The target is acylphosphatase from Spirochaetota: MISRLYNFRGYVQNVGFRSFVRNIVTQYGITGWVQNMSDGSVSALFEGEKSNIDNAIAKIVNGNGIVEVTDFVVVEEKYLQQRCFKSFFIKF

The starting nanobody, numbered sequentially along its chain: QVQLVESGGGLVQAGGSLRLSCAASGSISSRYAFGWYRQAPGKQRDFLAVINYRGLTYYADSVKGRFTISRDNAKNTAYLQMNSLKVEDTAVYYCAAIPSLSPSDTYWGQGTQVTVSS

Structure prediction before any mutation:
Amino acid sequence: MISRLYNFRGYVQNVGFRSFVRNIVTQYGITGWVQNMSDGSVSALFEGEKSNIDNAIAKIVNGNGIVEVTDFVVVEEKYLQQRCFKSFFIKF
Amino acid sequence: QVQLVESGGGLVQAGGSLRLSCAASGSISSRYAFGWYRQAPGKQRDFLAVINYRGLTYYADSVKGRFTISRDNAKNTAYLQMNSLKVEDTAVYYCAAIPSLSPSDTYWGQGTQVTVSS
């Protein structure tokens, strides 16, 4: 299992993106957090199986008609022996 | 309401290249993401690549640098260019269309066999 930190750019703040991410990733058993950043980007930490994280990202990058992801990067990836978070939450 | 037809599979030697196509028809909008997946016998379906309607791409680590997803929105067609093929790439390859407004309603093609021989 892994921990992967993403940074998303585009029309991703004040458009419901954090809730959109949470709704998707919980379907894949992903724990962690999503947070608006001061530069207008959104960071998200995903804990889970690599295949489940990849499947969640495949849905996230298309947006929802209002949310538009124009770019994103993997900031960090680590192997995990066990999860650090019990749920997926919006971090303020 | 959306049909996906994959083509371009076949037998190829290790180190070789192959290009898959996925033609979408029916009630498809320009706001679908296209994805490529594969499934080897006895294994679950693995994510390979996705391209959103704006051309933003994302790849699984196992295929980064070897596979390239692209799309032609005028033809409603997605492509997967596969280079430096390995025997472990042998699988049935599936195209997926992922709608923007209802991402849980993924449409799947019937699959195309890719066999990589040593």

All structures and binding changes here come from computer predictions of the interface, not from measurements.

In round 1, what does L56V/Y58F do to the binder's CDR2?

Prediction: Binding is expected to suffer badly, and no reliable pose emerges. At the start, binder L56 rests against target V61, V69, T70, D71 and F72. Binder Y58 hydrogen-bonds to target R4, Y6 and D54 and packs against D54, I57 and F72. Valine shortens the reach and phenylalanine removes the hydroxyl, so either could be responsible.

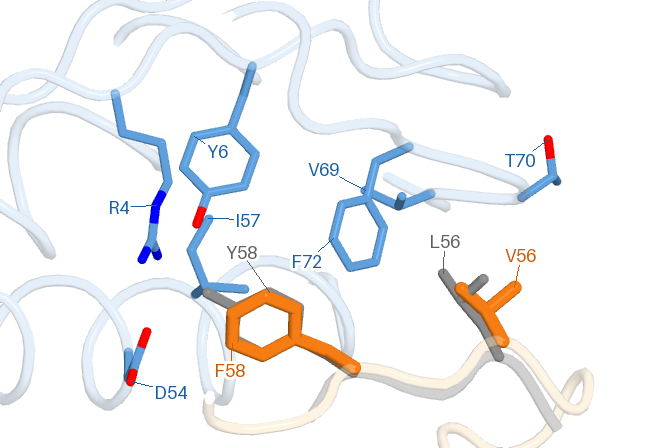
L56V/Y58F near target R4, Y6, D54, I57 and F72, with old side chains gray, new ones orange and target residues blue. Each close-up shows one of several predicted models, with close polar atoms joined by dashes; the description keeps to bonds found in a majority of the models.

Round 2 returns to the starting design: what about Y58D/T106S?

Prediction: Predicted binding is sharply reduced, again without a dependable pose. Aspartate gives up the ring and would bring negative charge near target D54. That seems the likelier problem, since binder T106 in CDR3 only grazes target K59.

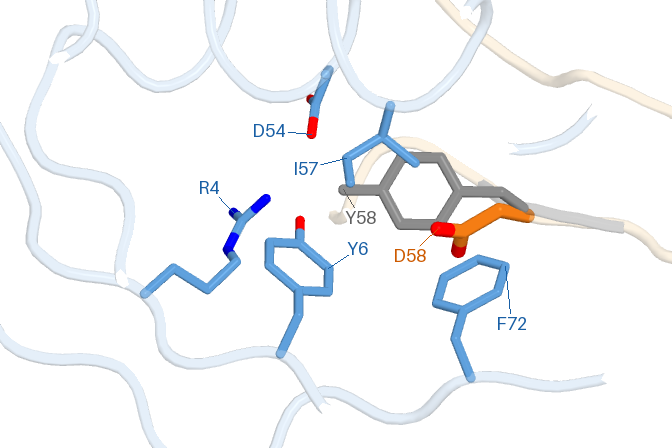
Y58D, laid onto the earlier pose, near target R4, Y6, D54, I57 and F72.

How does Y32N/Y58H/P99I fare in round 3?

Prediction: The trio is expected to hurt greatly. Binder H58 keeps the hydrogen bond to target D54 but loses those to R4 and Y6, and the framework's D61 loses its salt bridge to target R4. Binder positions 32 and 99 only brush target N62, before and after. New contacts from CDR3 to target K59 and F20 apparently fail to compensate.

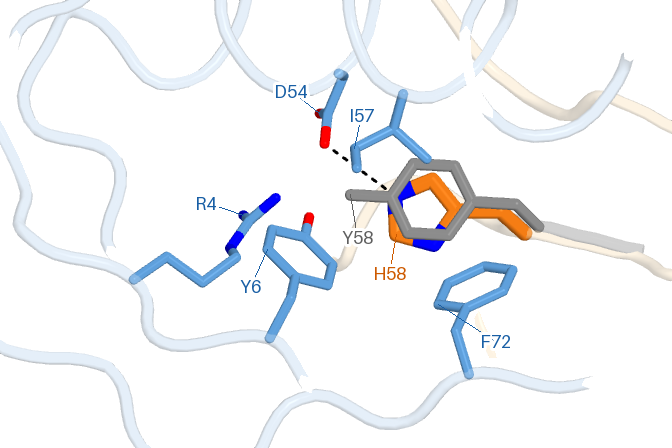
Y58H with target R4, Y6, D54, I57 and F72.

What happens in round 4, when CDR3 receives P99I/S100G/L101A?

Prediction: Predicted binding is improved, and this becomes the current lead. Binder G100 gives up serine's hydrogen bond to the target N62 backbone, while I99 remains marginal. Binder A101 settles against target I24, where leucine only skimmed N64 and G65, and binder S102 gains a backbone hydrogen bond to target K59. Smaller side chains may let the loop sit better, though no single substitution can be credited.

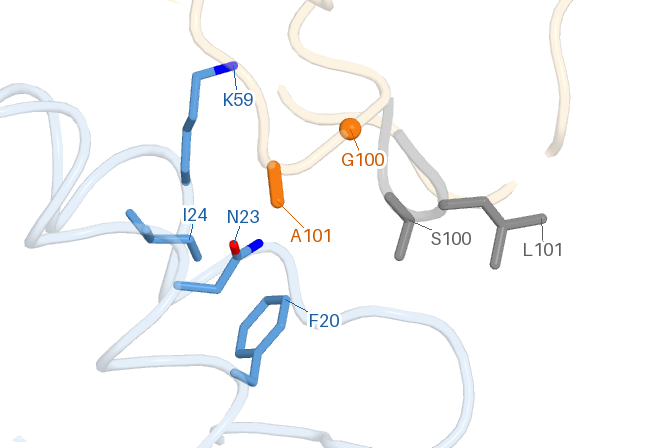
S100G/L101A near target F20, N23, I24 and K59, with the old binder laid onto the new pose.

Round 5 adds Y32N/Y58H to the current lead: what follows?

Prediction: The pair is predicted to impair binding and is dropped. Binder H58 packs against target Y6, I57 and F72, but of tyrosine's three hydrogen bonds it retains only the one to D54. Binder N32 in CDR1 stays at the fringe of target N62. The lost bonds may matter, but the two effects cannot be separated.

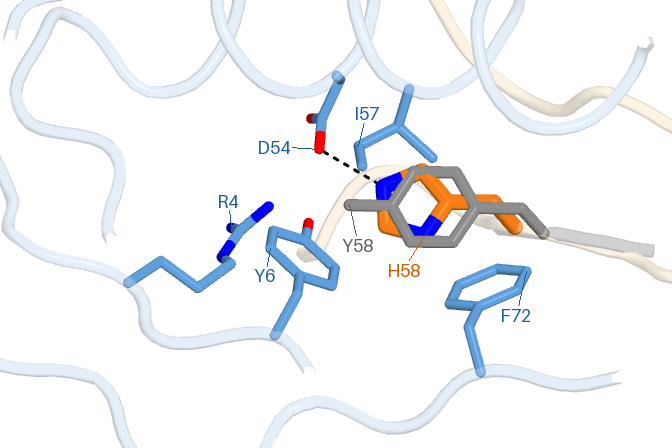
Y58H beside target R4, Y6, D54, I57 and F72.

And L56F/Y58K/I98V, in round 6?

Prediction: These are expected to hurt severely, and the model finds no convincing pose. Phenylalanine may crowd the target surface that L56 covers, and lysine replaces a ring with a flexible cation near target R4. Valine shortens binder I98, which packs against target K59 and hydrogen-bonds through its backbone to N62. Any of the three could contribute.

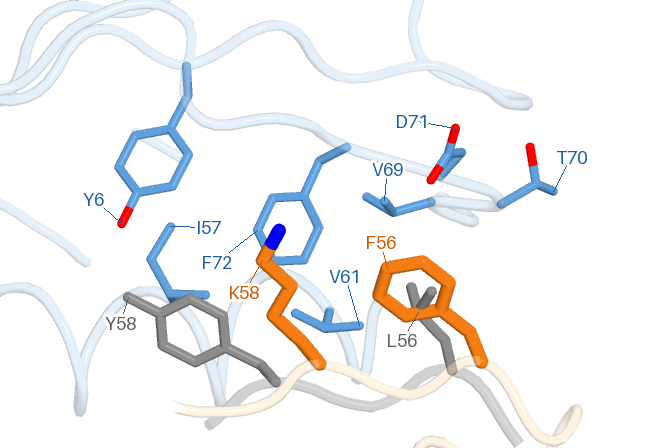
L56F/Y58K among target Y6, I57, V61, V69, T70, D71 and F72.

What should we expect from V50I/S102D in round 7?

Prediction: Predicted binding falls steeply. Binder I50 in CDR2 still rests on target A58, and binder D102 keeps the backbone hydrogen bond to target K59. These unchanged contacts do not explain the loss.

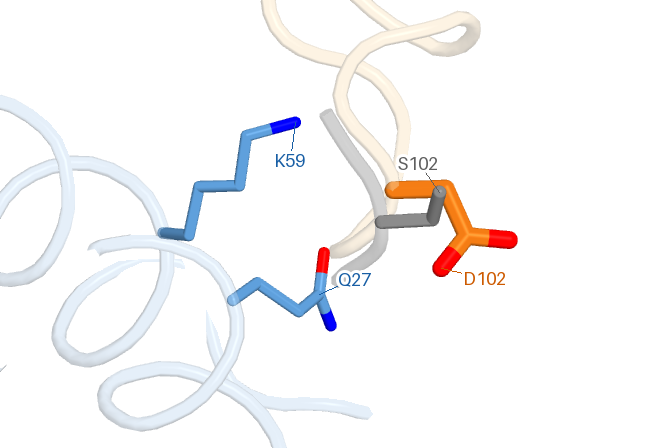
S102D with target Q27 and K59.

Where does Y32D/Y53K/Y58K take the design in round 8?

Prediction: Binding is predicted to be heavily impaired, with no trustworthy pose. Binder Y32 is peripheral, but Y53 hydrogen-bonds to target E68, and Y58 supplies both packing and hydrogen bonds. Lysines might seem to suit the target's acidic E68 and D54, yet nearby opposite charges do not guarantee a fit.

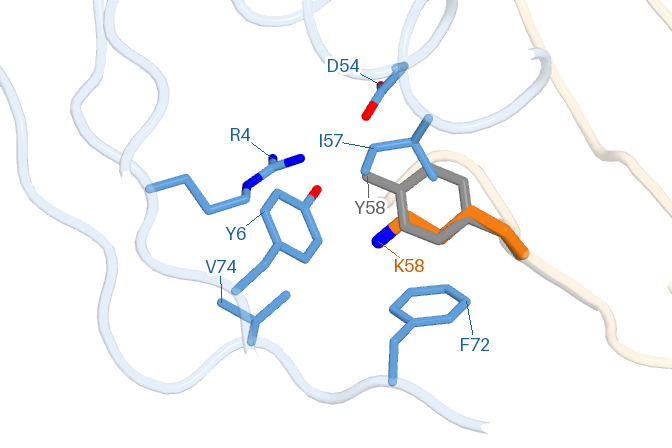
Y58K near target R4, Y6, D54, I57, F72 and V74.

In round 9, what is the effect of L56I/T57S?

Prediction: The pair is expected to hurt a great deal. Binder I56 still reaches target T70 and F72 but loses V61 and V69, while position 57 stays at the edge of target F72. Isoleucine branches nearer the backbone than leucine, which suggests that shape matters here as well as hydrophobicity.

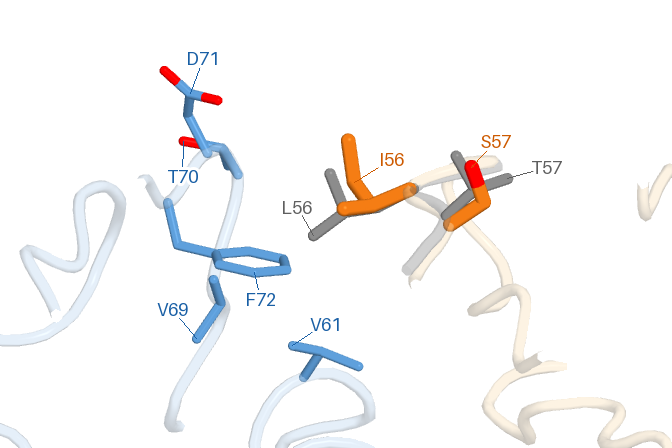
L56I/T57S against target V61, V69, T70, D71 and F72.

What about L56Y/A101Y/P103M in round 10?

Prediction: Predicted binding is greatly reduced. Binder Y56 gains a hydrogen bond to the target F72 backbone but, like isoleucine, leaves V61 and V69. Binder Y101 trades target I24 for F20, Q27, G63 and N64, and M103 extends proline's contact with target Q27 to Y28. Binder D61 loses its salt bridge to target K50. The new contacts apparently do not repay those lost.

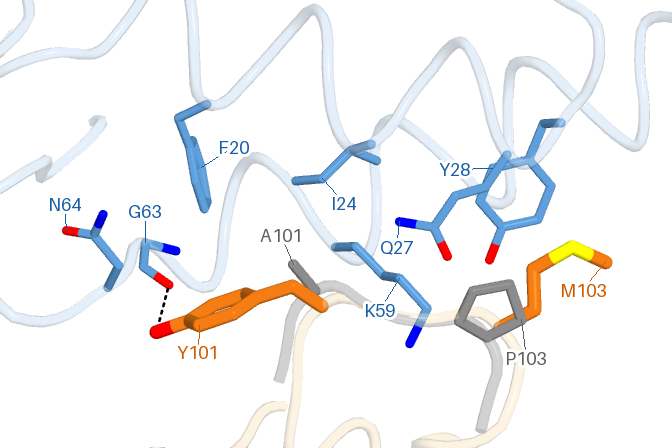
A101Y/P103M near target F20, I24, Q27, Y28, K59, G63 and N64.

How does CDR2 respond to V50T/R54F in round 11?

Prediction: A large drop in binding is expected. Binder F54 lies against target E68 but cannot form arginine's salt bridge. Binder T50 still touches target A58, now bringing a hydroxyl to a nonpolar contact. Both are plausible costs.

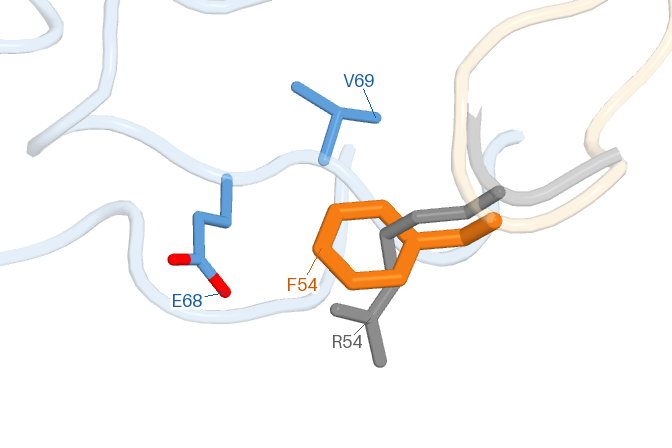
R54F with target E68 and V69.

What does round 12 produce with R31I/Y58G/A101D?

Prediction: These are predicted to impair binding severely, leaving the pose uncertain. Binder R31 had packed against target G65. Glycine strips away the whole side chain at binder position 58, and aspartate would put a charge where A101 meets the hydrophobic target I24. The blame cannot be divided among them.

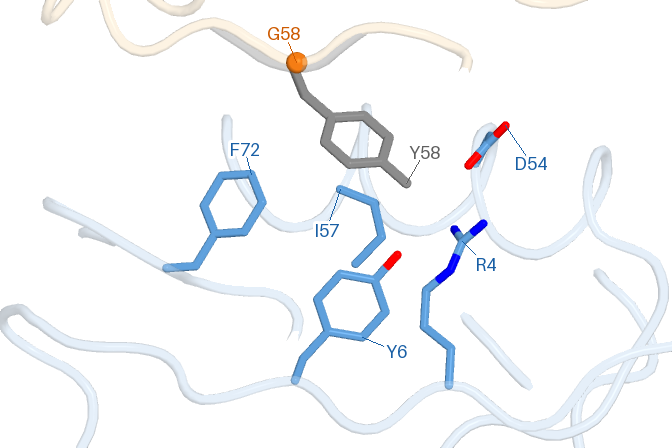
Y58G, laid onto the earlier pose, near target R4, Y6, D54, I57 and F72.

In round 13, what comes of Y58H/T106N?

Prediction: The pair is expected to help and is carried into the current lead. Binder N106 hydrogen-bonds to target K59, which threonine hardly reached, and binder I99 adds a backbone bond to the same lysine. Binder H58 keeps tyrosine's packing against target D54, I57 and F72 and its hydrogen bond to D54, so the bonds to R4 and Y6 appear dispensable. Given rounds 3 and 5, histidine seems acceptable in some combinations, with the gain possibly coming from the contacts to K59.

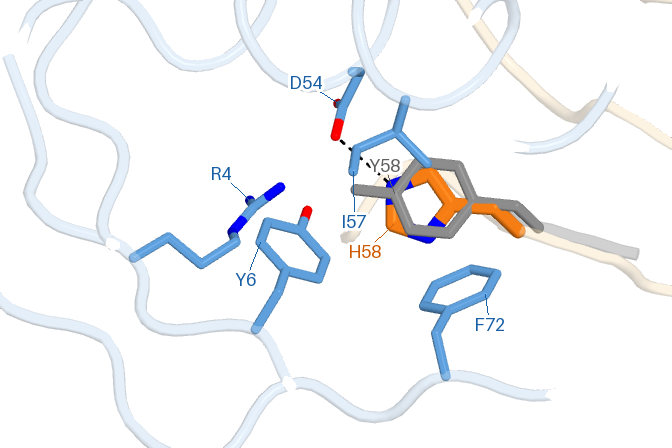
Y58H among target R4, Y6, D54, I57 and F72.

How does the current lead take V50M/N52R in round 14?

Prediction: Predicted binding is much reduced. Binder M50 preserves valine's contacts with target A58 and V61. Binder R52 keeps asparagine's hydrogen bond to the target V61 backbone and also reaches V69 and N62. However, binder R54, L56 and H58 each lose some packing, so the longer side chains may be unsettling their neighbors.

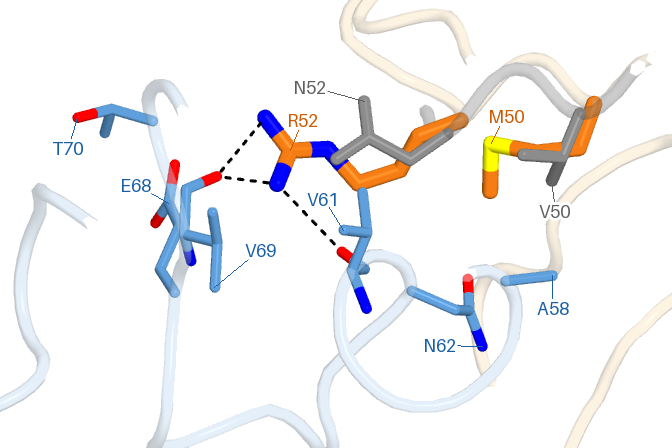
V50M/N52R near target A58, V61, N62, E68, V69 and T70.

And what of V50I/N52K/I99L in round 15?

Prediction: This set is expected to hurt substantially. Binder K52 reaches as arginine did and adds a salt bridge to target E68, while L99 keeps the backbone bond to target K59. But binder I50 loses target V61, L56 loses target V69, and H58 loses its hydrogen bond to target D54. Again, added bulk may disturb the rest of CDR2.

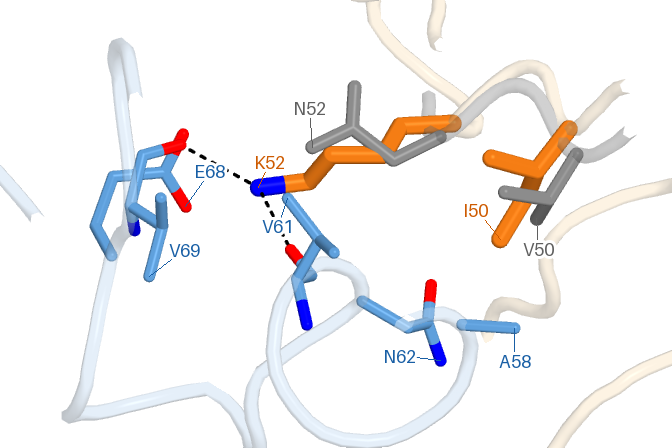
V50I/N52K near target A58, V61, N62, E68 and V69.

In round 16, what does Y32N/F34M in CDR1 do?

Prediction: Predicted binding is improved, and both substitutions are kept. Binder position 32 still only brushes target N62, and position 34 has no consistent target contact with either residue, so their own contacts offer no explanation. The effect may be indirect: binder Y53 regains its hydrogen bond to target E68, I98 packs against target N62, and A101 rests on target I24 again after losing it in round 13.

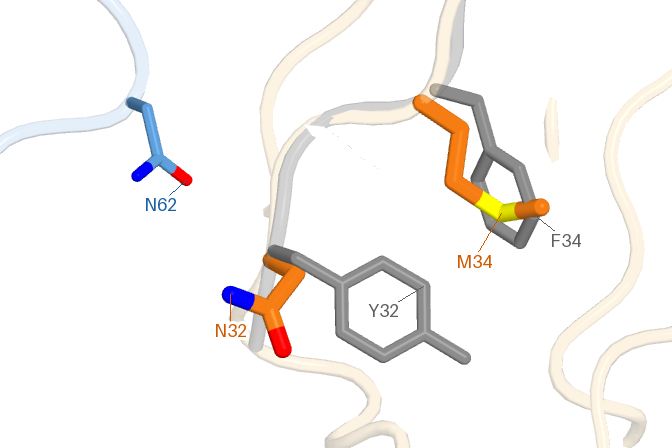
Y32N/F34M with target N62.

The best design comes from round 16 and carries Y32N/F34M/Y58H/P99I/S100G/L101A/T106N. It has a confidently modelled interface and is predicted to bind far better than the start.

Its sequence is: QVQLVESGGGLVQAGGSLRLSCAASGSISSRNAMGWYRQAPGKQRDFLAVINYRGLTHYADSVKGRFTISRDNAKNTAYLQMNSLKVEDTAVYYCAAIIGASPSDNYWGQGTQVTVSS

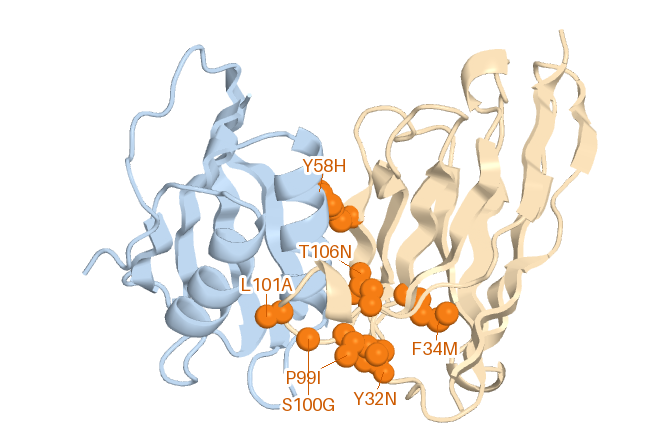
The final complex, with the target pale blue, the binder pale orange and side chains that differ from the start as orange spheres.

What, then, does this target want from a binder? In CDR2, the predictions favor leucine at 56, spanning target V61 through F72, and a polar ring at 58, tyrosine or in the right combination histidine, that packs against target I57 and F72 and hydrogen-bonds to D54. They favor compact V50 and N52 against target A58 and V61, with Y53 and R54 engaging target E68. The framework contributes too, with binder Y37, F47 and D61 meeting target N55, D54 and K50, respectively.

In CDR3, the predictions favor I98 against target A58, K59 and N62, small residues at 100 and 101 with the latter near target I24, and hydrogen bonds to target K59 from N106 and the loop's backbone.

Designs fare poorly in the model when they replace L56 or V50, lengthen position 52, remove the charge at 54, or take the ring or its hydrogen bonding from 58. Because substitutions always came in groups, these preferences are inferences, but they suggest that a new contact is seldom worth disturbing the CDR2 fit.